# Substitutions in a minibinder against a Bacteroidota transcriptional regulator

The starting design was a three-helix, 64-residue minibinder modelled against a largely helical site on a transcriptional regulator from Bacteroidota. Every structure and binding outcome described here came from prediction, and none was measured.

Target sequence: MKQRLTAKEEEVMNILWKNGDMFIRDIVAAMPEPRPNYNTVATQVKFLEEKGFVVRRPMANSYLYSVAVSERQYRGRTVGEMVSKYYGNSYSSLVSQFVEEEKMGLDELKALIAEIENNNKRNKGK

Starting binder: SRLRNQVEFLIDAAAVLDPEQADFYDDFYDDFIETIKKDPSDETIRKYKRAIIKRLIKILARRQ

Computed backbone of the complex, before any changes:
Amino acid sequence: MKQRLTAKEEEVMNILWKNGDMFIRDIVAAMPEPRPNYNTVATQVKFLEEKGFVVRRPMANSYLYSVAVSERQYRGRTVGEMVSKYYGNSYSSLVSQFVEEEKMGLDELKALIAEIENNNKRNKGK
Amino acid sequence: SRLRNQVEFLIDAAAVLDPEQADFYDDFYDDFIETIKKDPSDETIRKYKRAIIKRLIKILARRQ
Repeated sequence: MKQRLTAKEEEVMNILWKNGDMFIRDIVAAMPEPRPNYNTVATQVKFLEEKGFVVRRPMANSYLYSVAVSERQYRGRTVGEMVSKYYGNSYSSLVSQFVEEEKMGLDELKALIAEIENNNKRNKGK
Repeated sequence: SRLRNQVEFLIDAAAVLDPEQADFYDDFYDDFIETIKKDPSDETIRKYKRAIIKRLIKILARRQ
């Protein structure tokens, strides 16, 4: 799914990711003052349901909402889109660009490589 | 800030590439956020940026 969330939609998802399954009244109660009215939040939840980010089930003469896309899944999709768009779908290219930007020196990188080689020796000995 | 956003992006990239260590990346993120609340200097943020870059290099080296 390549849909991006609006700031209002992200606020609702952050509440659900933090608190678990909620009725809309619970989502409203979790929002900072001044709290939006119920129908404003219900509209955002409807958009999230249409985008596939939440699902609902009947409960207590209302609907209980659950996330269908975890915070980790959402962050992973966002990263993947950025790598595809700006780094030629290559994580090596992403890392190389930041190494260059930070001007990480050869001695620093050699120390890292030596550390990696030592860890590989210990892991193989297991 | 731009530097802060870059650190957050790199942490997320590490979590994508190394999902078995998800708790480590969550802890790294929490530590980063708590530290920059006290000291939001570019120097402090760049320390975390370099640390997560090194972690990404380790991840990619294991996958070849």

The binder's first and third helices supplied the nonpolar contacts at the centre of the interface. On helix 1, Phe9, Leu10, Val16 and Leu17 covered a target surface that included Val79, Tyr91 and Phe98. On helix 3, Ile53, Leu56, Ile57 and Leu60 lay along the target's Phe98, Val95 and Tyr91. Salt bridges flanked this core: binder Asp12 and Asp26 paired with target Arg75 and Arg72, while basic residues of helix 3 met a cluster of target glutamates.

Each variant was compared with its parent, the best design up to that point. All substitutions were in the binder, and residues numbered above 64 belong to the target.

## Q6F, L17M, R50Y and I53L

Together, Q6F, L17M, R50Y and I53L were predicted to weaken binding greatly. The variant had no reliable pose, leaving only the parent's contacts to reason from. Gln6 and Ile53 had rested on target Phe98, and Leu17 on Tyr91. Arg50 had hydrogen-bonded to the backbone of Glu102 and paired with Glu108, a salt bridge that tyrosine cannot make. The starting design remained the parent.

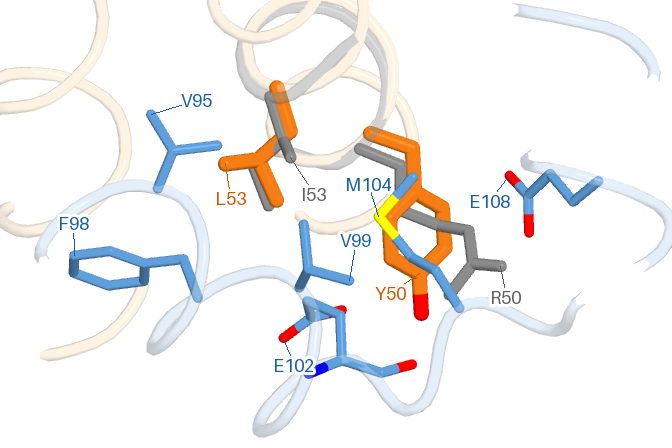
I53L and R50Y near target Phe98, Glu102, Met104 and Glu108, overlaid on the parent's pose, with old side chains gray, new ones orange and target residues blue. Each close-up shows one of several predicted models, with close polar atoms joined by dashes; only those that persist from model to model count as bonds in the text.

## L10I, D12E, I53N and L56A

Predicted binding was far weaker with L10I, D12E, I53N and L56A, and the binder could not be placed with confidence. Asparagine put a polar amide where Ile53 had met target Phe98 and Met104, and alanine shortened the side chain that had covered Val95. Both plausibly eroded the nonpolar core, although the subtler changes beside Phe98 and Arg75 may also have mattered.

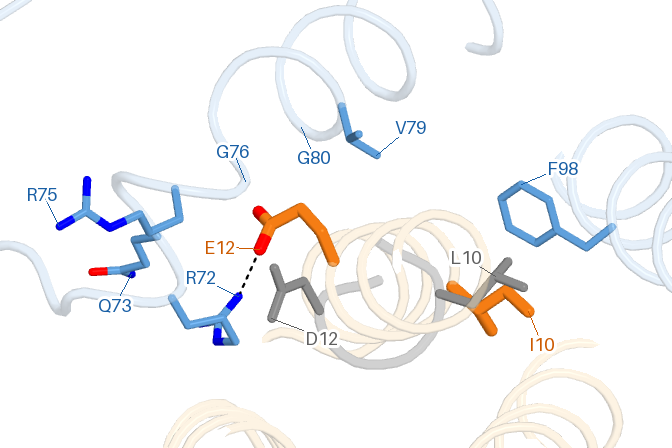
D12E and L10I with target Arg75, Val79 and Phe98.

## Q6M, D12V, R50L and L56F

The combination of Q6M, D12V, R50L and L56F was predicted to destabilize the complex severely. No dependable pose emerged. Valine and leucine removed the charges that had paired with target Arg75 and Glu108 on opposite flanks of the site, and a phenylalanine ring at position 56 may have fitted poorly against Val95.

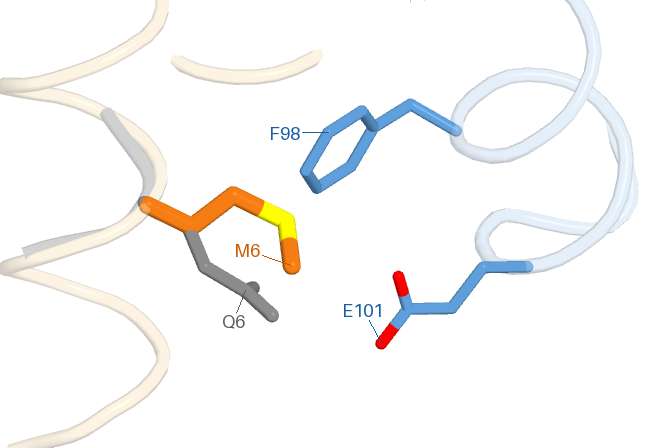
Q6M beside target Phe98 and Glu101, with the variant laid onto the parent's pose.

## Q6I, D12F, T44V and K58E

With Q6I, D12F, T44V and K58E, the modelled interaction became much weaker and the binder's placement uncertain. Thr44 had made no stable target contact. The likelier costs were losing the Asp12 salt bridge to target Arg75 and reversing the charge of Lys58, which had paired with Glu115.

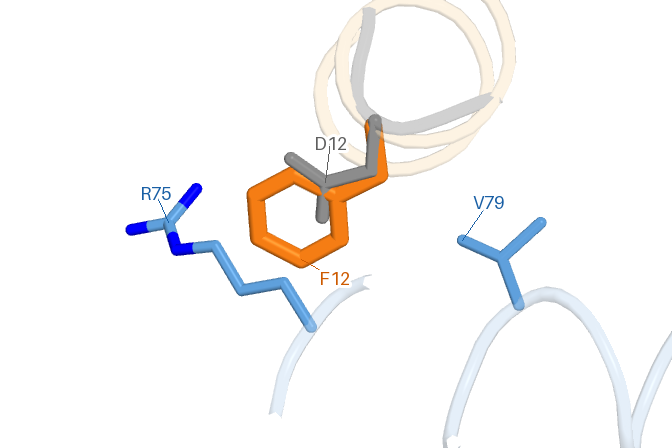
D12F next to target Arg75 and Val79, overlaid on the parent's pose.

## L10M and D26A

L10M and D26A were predicted to impair binding sharply, again without a trustworthy pose. Alanine could not keep the Asp26 salt bridge to target Arg72, and flexible methionine may have sat less snugly on Phe98 than leucine had. Their effects could not be separated, and the starting design was still the parent.

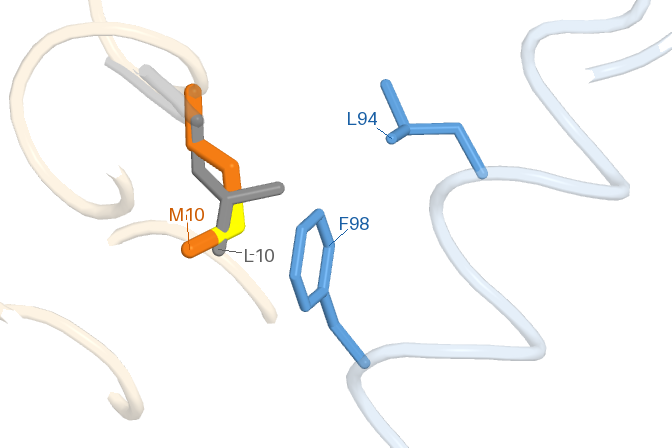
L10M with target Leu94 and Phe98.

## F24K, K54A and R63Q

F24K, K54A and R63Q were predicted to strengthen binding, and this variant became the parent. Phe24 had made no lasting target contact, whereas Lys24 hydrogen-bonded to Asn120. Ala54 kept the contact with target Leu112 but gave up Met104 and the Glu108 salt bridge. Position 63 stayed clear of the target.

Neighbouring contacts shifted too. Binder Arg55 reached Ile116, Ile57 moved from Leu112 to Leu109, Lys58 left Leu112 and met Glu117, and Phe9 lost Phe98. The small alanine may have let helix 3 settle differently, but no variant tested it alone.

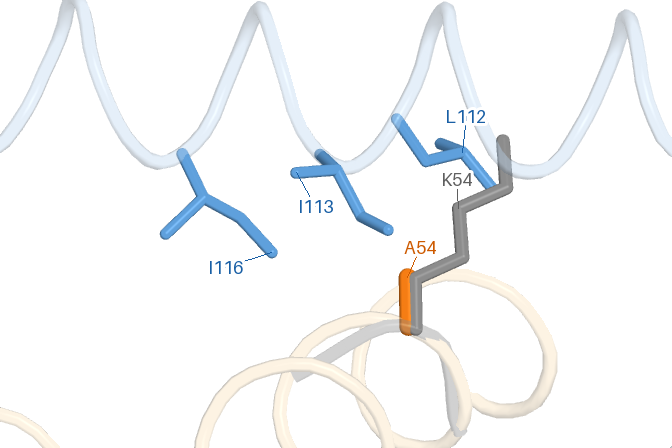
K54A near target Leu112, Ile113 and Ile116, with the old binder laid onto the new pose.

## F9L, R55M and L60Y

Predicted binding was much weaker after F9L, R55M and L60Y, so the parent was kept. Leu9 retained target Val79 and Met82 and exchanged Leu94 for Phe98. Met55 lost the contact with Ile116. Leu60 had nestled against Tyr91 and Val95, but Tyr60 met Ser92 instead, suggesting that the larger ring did not fit the leucine's place.

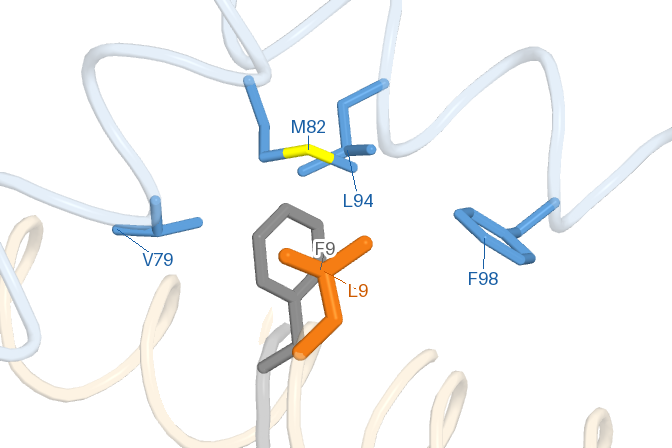
F9L among target Val79, Met82, Leu94 and Phe98.

## L10A, K49R and L60F

L10A, K49R and L60F were predicted to destabilize the complex greatly, and no reliable pose was found. Alanine removed most of the side chain that had lain on target Phe98, and phenylalanine again put a ring at position 60. Arginine preserved the charge that Lys49 had offered Glu101 and Glu102, though with a bulkier tip.

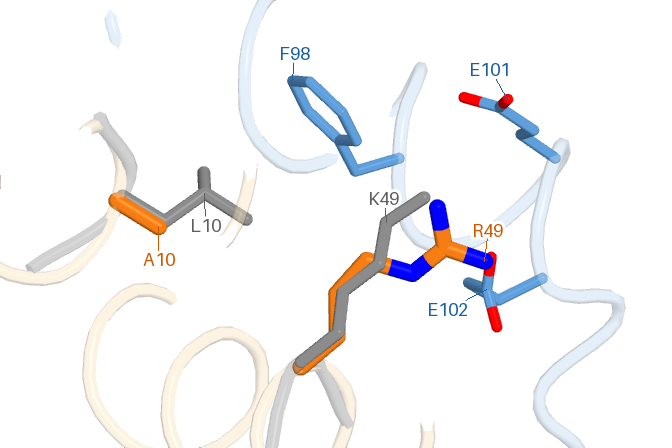
K49R and L10A near target Phe98, Glu101 and Glu102, overlaid on the parent's pose.

## F9L, Y29R, I33L and K58L

The modelled interaction grew stronger with F9L, Y29R, I33L and K58L, all of which were carried forward. Leu9 held target Val79 and Met82 without Leu94, so F9L alone was unlikely to explain its earlier variant's large loss. Leu58 traded a salt bridge with Glu117 for nonpolar contact with Ile116, and position 33 remained off the interface.

Unlike the tyrosine it replaced, Arg29 lay against target Arg75, bringing like charges together. New salt bridges from binder Glu8 to Arg75 and from Asp23 to Arg72 may have offset that repulsion.

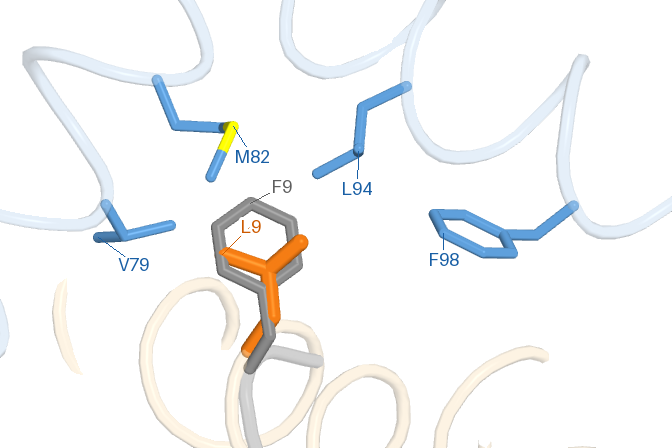
F9L with target Val79, Met82, Leu94 and Phe98.

## K49E and L60Y

K49E and L60Y were predicted to weaken binding drastically, leaving the pose unresolved. Glutamate placed a negative charge where lysine had paired with target Glu101 and Glu102, so repulsion was likely. Tyrosine also displaced the leucine that had fitted between Tyr91 and Val95. Either could have caused the loss.

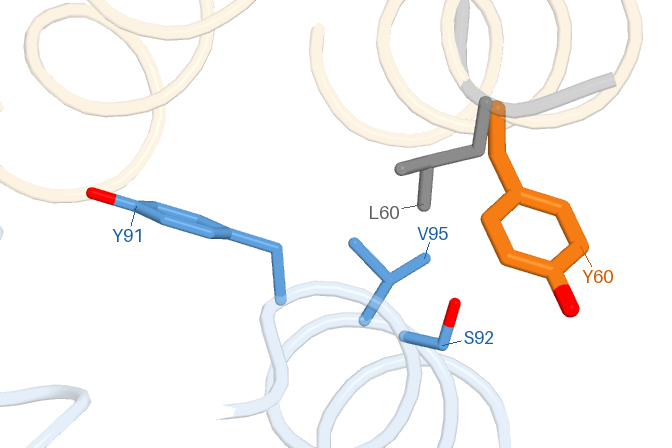
L60Y beside target Tyr91, Ser92 and Val95, with the variant laid onto the parent's pose.

## R50W and R55W

R50W and R55W left predicted binding essentially unchanged and were not retained. Trp50 gave up salt bridges to target Glu102 and Glu108 but hydrogen-bonded to Glu102 and extended its packing to Leu112. Trp55 lay on Ile116, as arginine had. Added nonpolar contact may have balanced the lost charge pairs, which indicated that position 50 did not strictly need a positive charge.

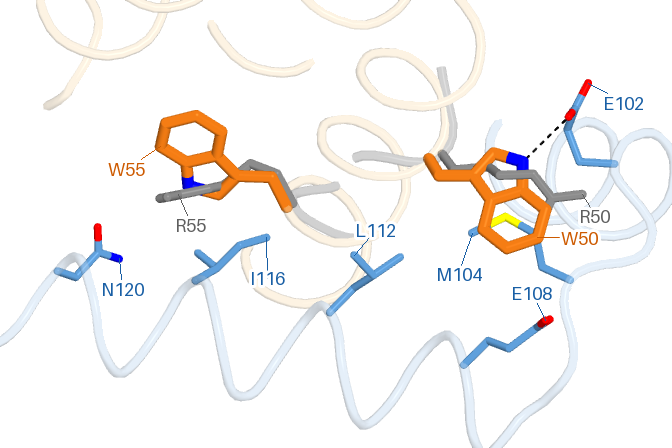
R50W and R55W with target Glu102, Met104, Glu108, Leu112 and Ile116.

## E8Q, A13V and R55Q

Predicted binding stayed about level with E8Q, A13V and R55Q, and the parent stood. Gln8 lost the salt bridge to target Arg75, while Val13 added Val79 and Leu94 to alanine's contact with Tyr91. Binder Val16 also gained Val79, but Leu9 and Asp12 lost it, so the packing seemed mostly redistributed. Gln55 stayed on Ile116.

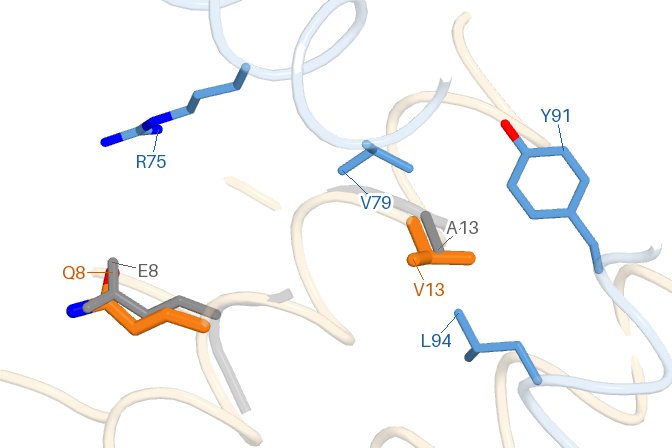
A13V and E8Q near target Arg75, Val79, Tyr91 and Leu94.

## L10A, L17I, A22L and D26S

L10A, L17I, A22L and D26S were predicted to impair binding and were dropped. Leu10 had covered target Leu94 and Phe98, whereas alanine only grazed Phe98. Ile17 kept Tyr91, but Leu22 scarcely reached Arg72, on which Ala22 had rested. Ser26 lost the salt bridge to Arg72, and those from binder Glu8 and Asp23 also disappeared. Thinner core packing and a loosened charged flank probably both contributed.

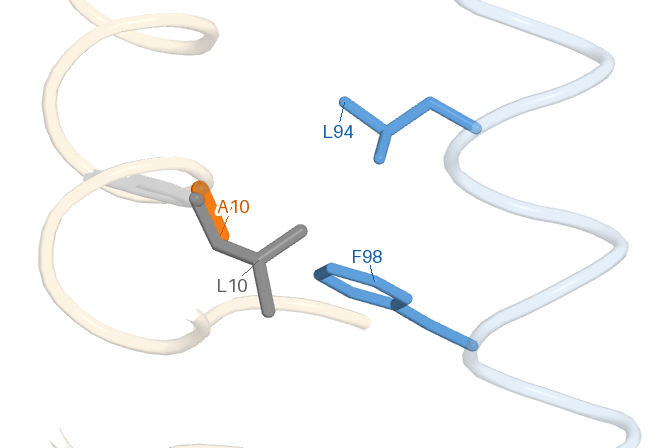
L10A beside target Leu94 and Phe98.

## L10D, R29E, I57V and L58F

The modelled interaction became far weaker with L10D, R29E, I57V and L58F, and no credible pose remained. Aspartate brought a charge to the nonpolar patch of target Leu94 and Phe98, a likely penalty. Valine trimmed the side chain that had spanned Val95 and Leu109, and phenylalanine added bulk by Ile116. Any benefit from placing Glu29 near Arg75 was masked.

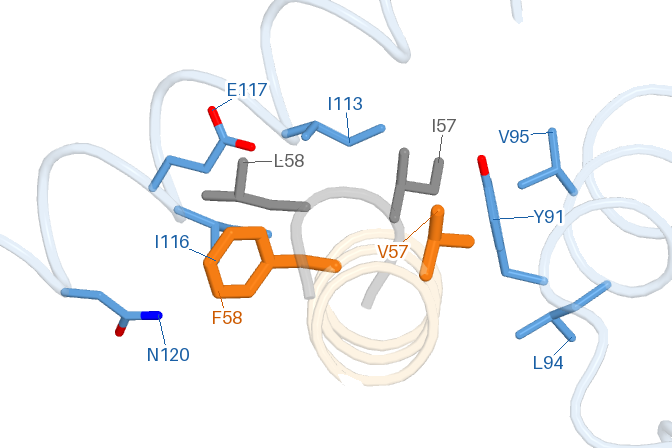
I57V and L58F near target Val95, Ile113, Ile116 and Glu117.

## A15I and R55Q

A15I and R55Q were predicted to stabilize the complex, and both were kept. Ile15 just brushed target Arg72, where alanine had made no steady contact. Gln55 preserved the packing on Ile116, and binder Arg50 lost some packing on Glu108. These small changes did not explain the gain. R55Q had also appeared in a neutral variant, which hinted at a role for Ile15 without isolating it.

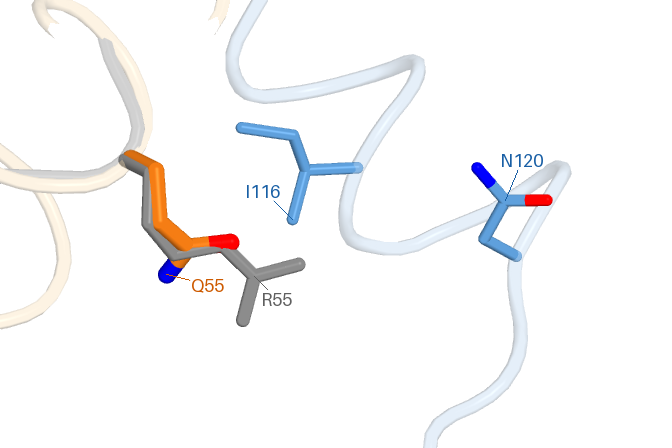
R55Q with target Ile116 and Asn120.

## L9H, A13E and K49F

Predicted binding was far weaker with L9H, A13E and K49F, and the binder's position was uncertain. Histidine and glutamate brought polar groups to positions that had packed on target Val79, Met82 and Tyr91, while phenylalanine removed the salt bridge to Glu102. The variant was discarded.

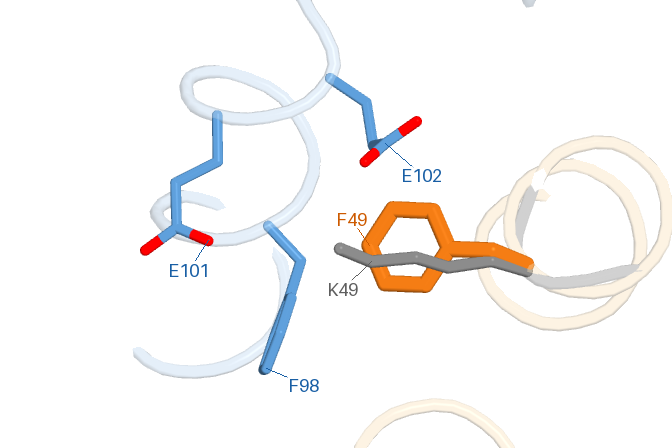
K49F near target Phe98, Glu101 and Glu102, overlaid on the parent's pose.

## The final design

The best design overall was the A15I and R55Q variant, which also carried F9L, F24K, Y29R, I33L, K54A, K58L and R63Q. Its interface was modelled confidently, and its predicted binding was much stronger than that of the starting design.

Final binder: SRLRNQVELLIDAAIVLDPEQADKYDDFRDDFLETIKKDPSDETIRKYKRAIIAQLILILARQQ

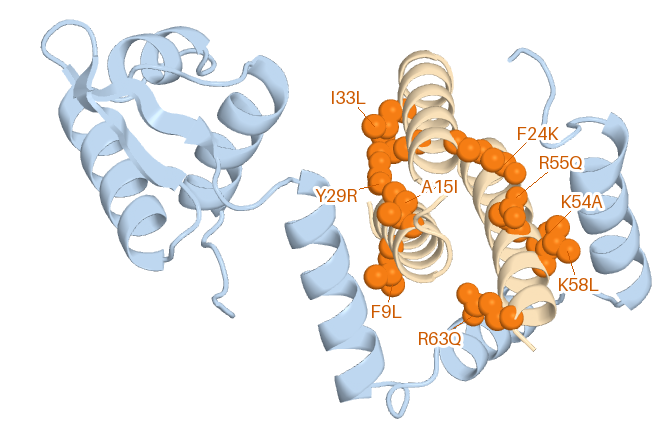
The whole final complex, with the target pale blue, the binder pale orange and the side chains that differ from the start as orange spheres.

## What the predictions favored

Because substitutions always came in groups, these preferences are inferences. The predictions favored an aliphatic core: binder Leu9 on target Val79 and Met82, Leu10 and Ile53 on Phe98, Leu56 and Ile57 on Val95, and Leu60 between Tyr91 and Val95. At its edge, they accepted a small Ala54 on Leu112 and a nonpolar Leu58 on Ile116.

Around that core they favored complementary charges, with binder Asp12 and Asp26, joined by Glu8 and Asp23, facing target Arg75 and Arg72, and Lys49 facing Glu102. Positions 50 and 55 were more permissive, accepting tryptophan with little predicted change.

The changes to avoid were those that always accompanied weaker predicted binding: replacing Leu10, Asp12, Asp26 or Lys49, putting an aromatic ring at position 60, and introducing polar or charged side chains into the nonpolar core.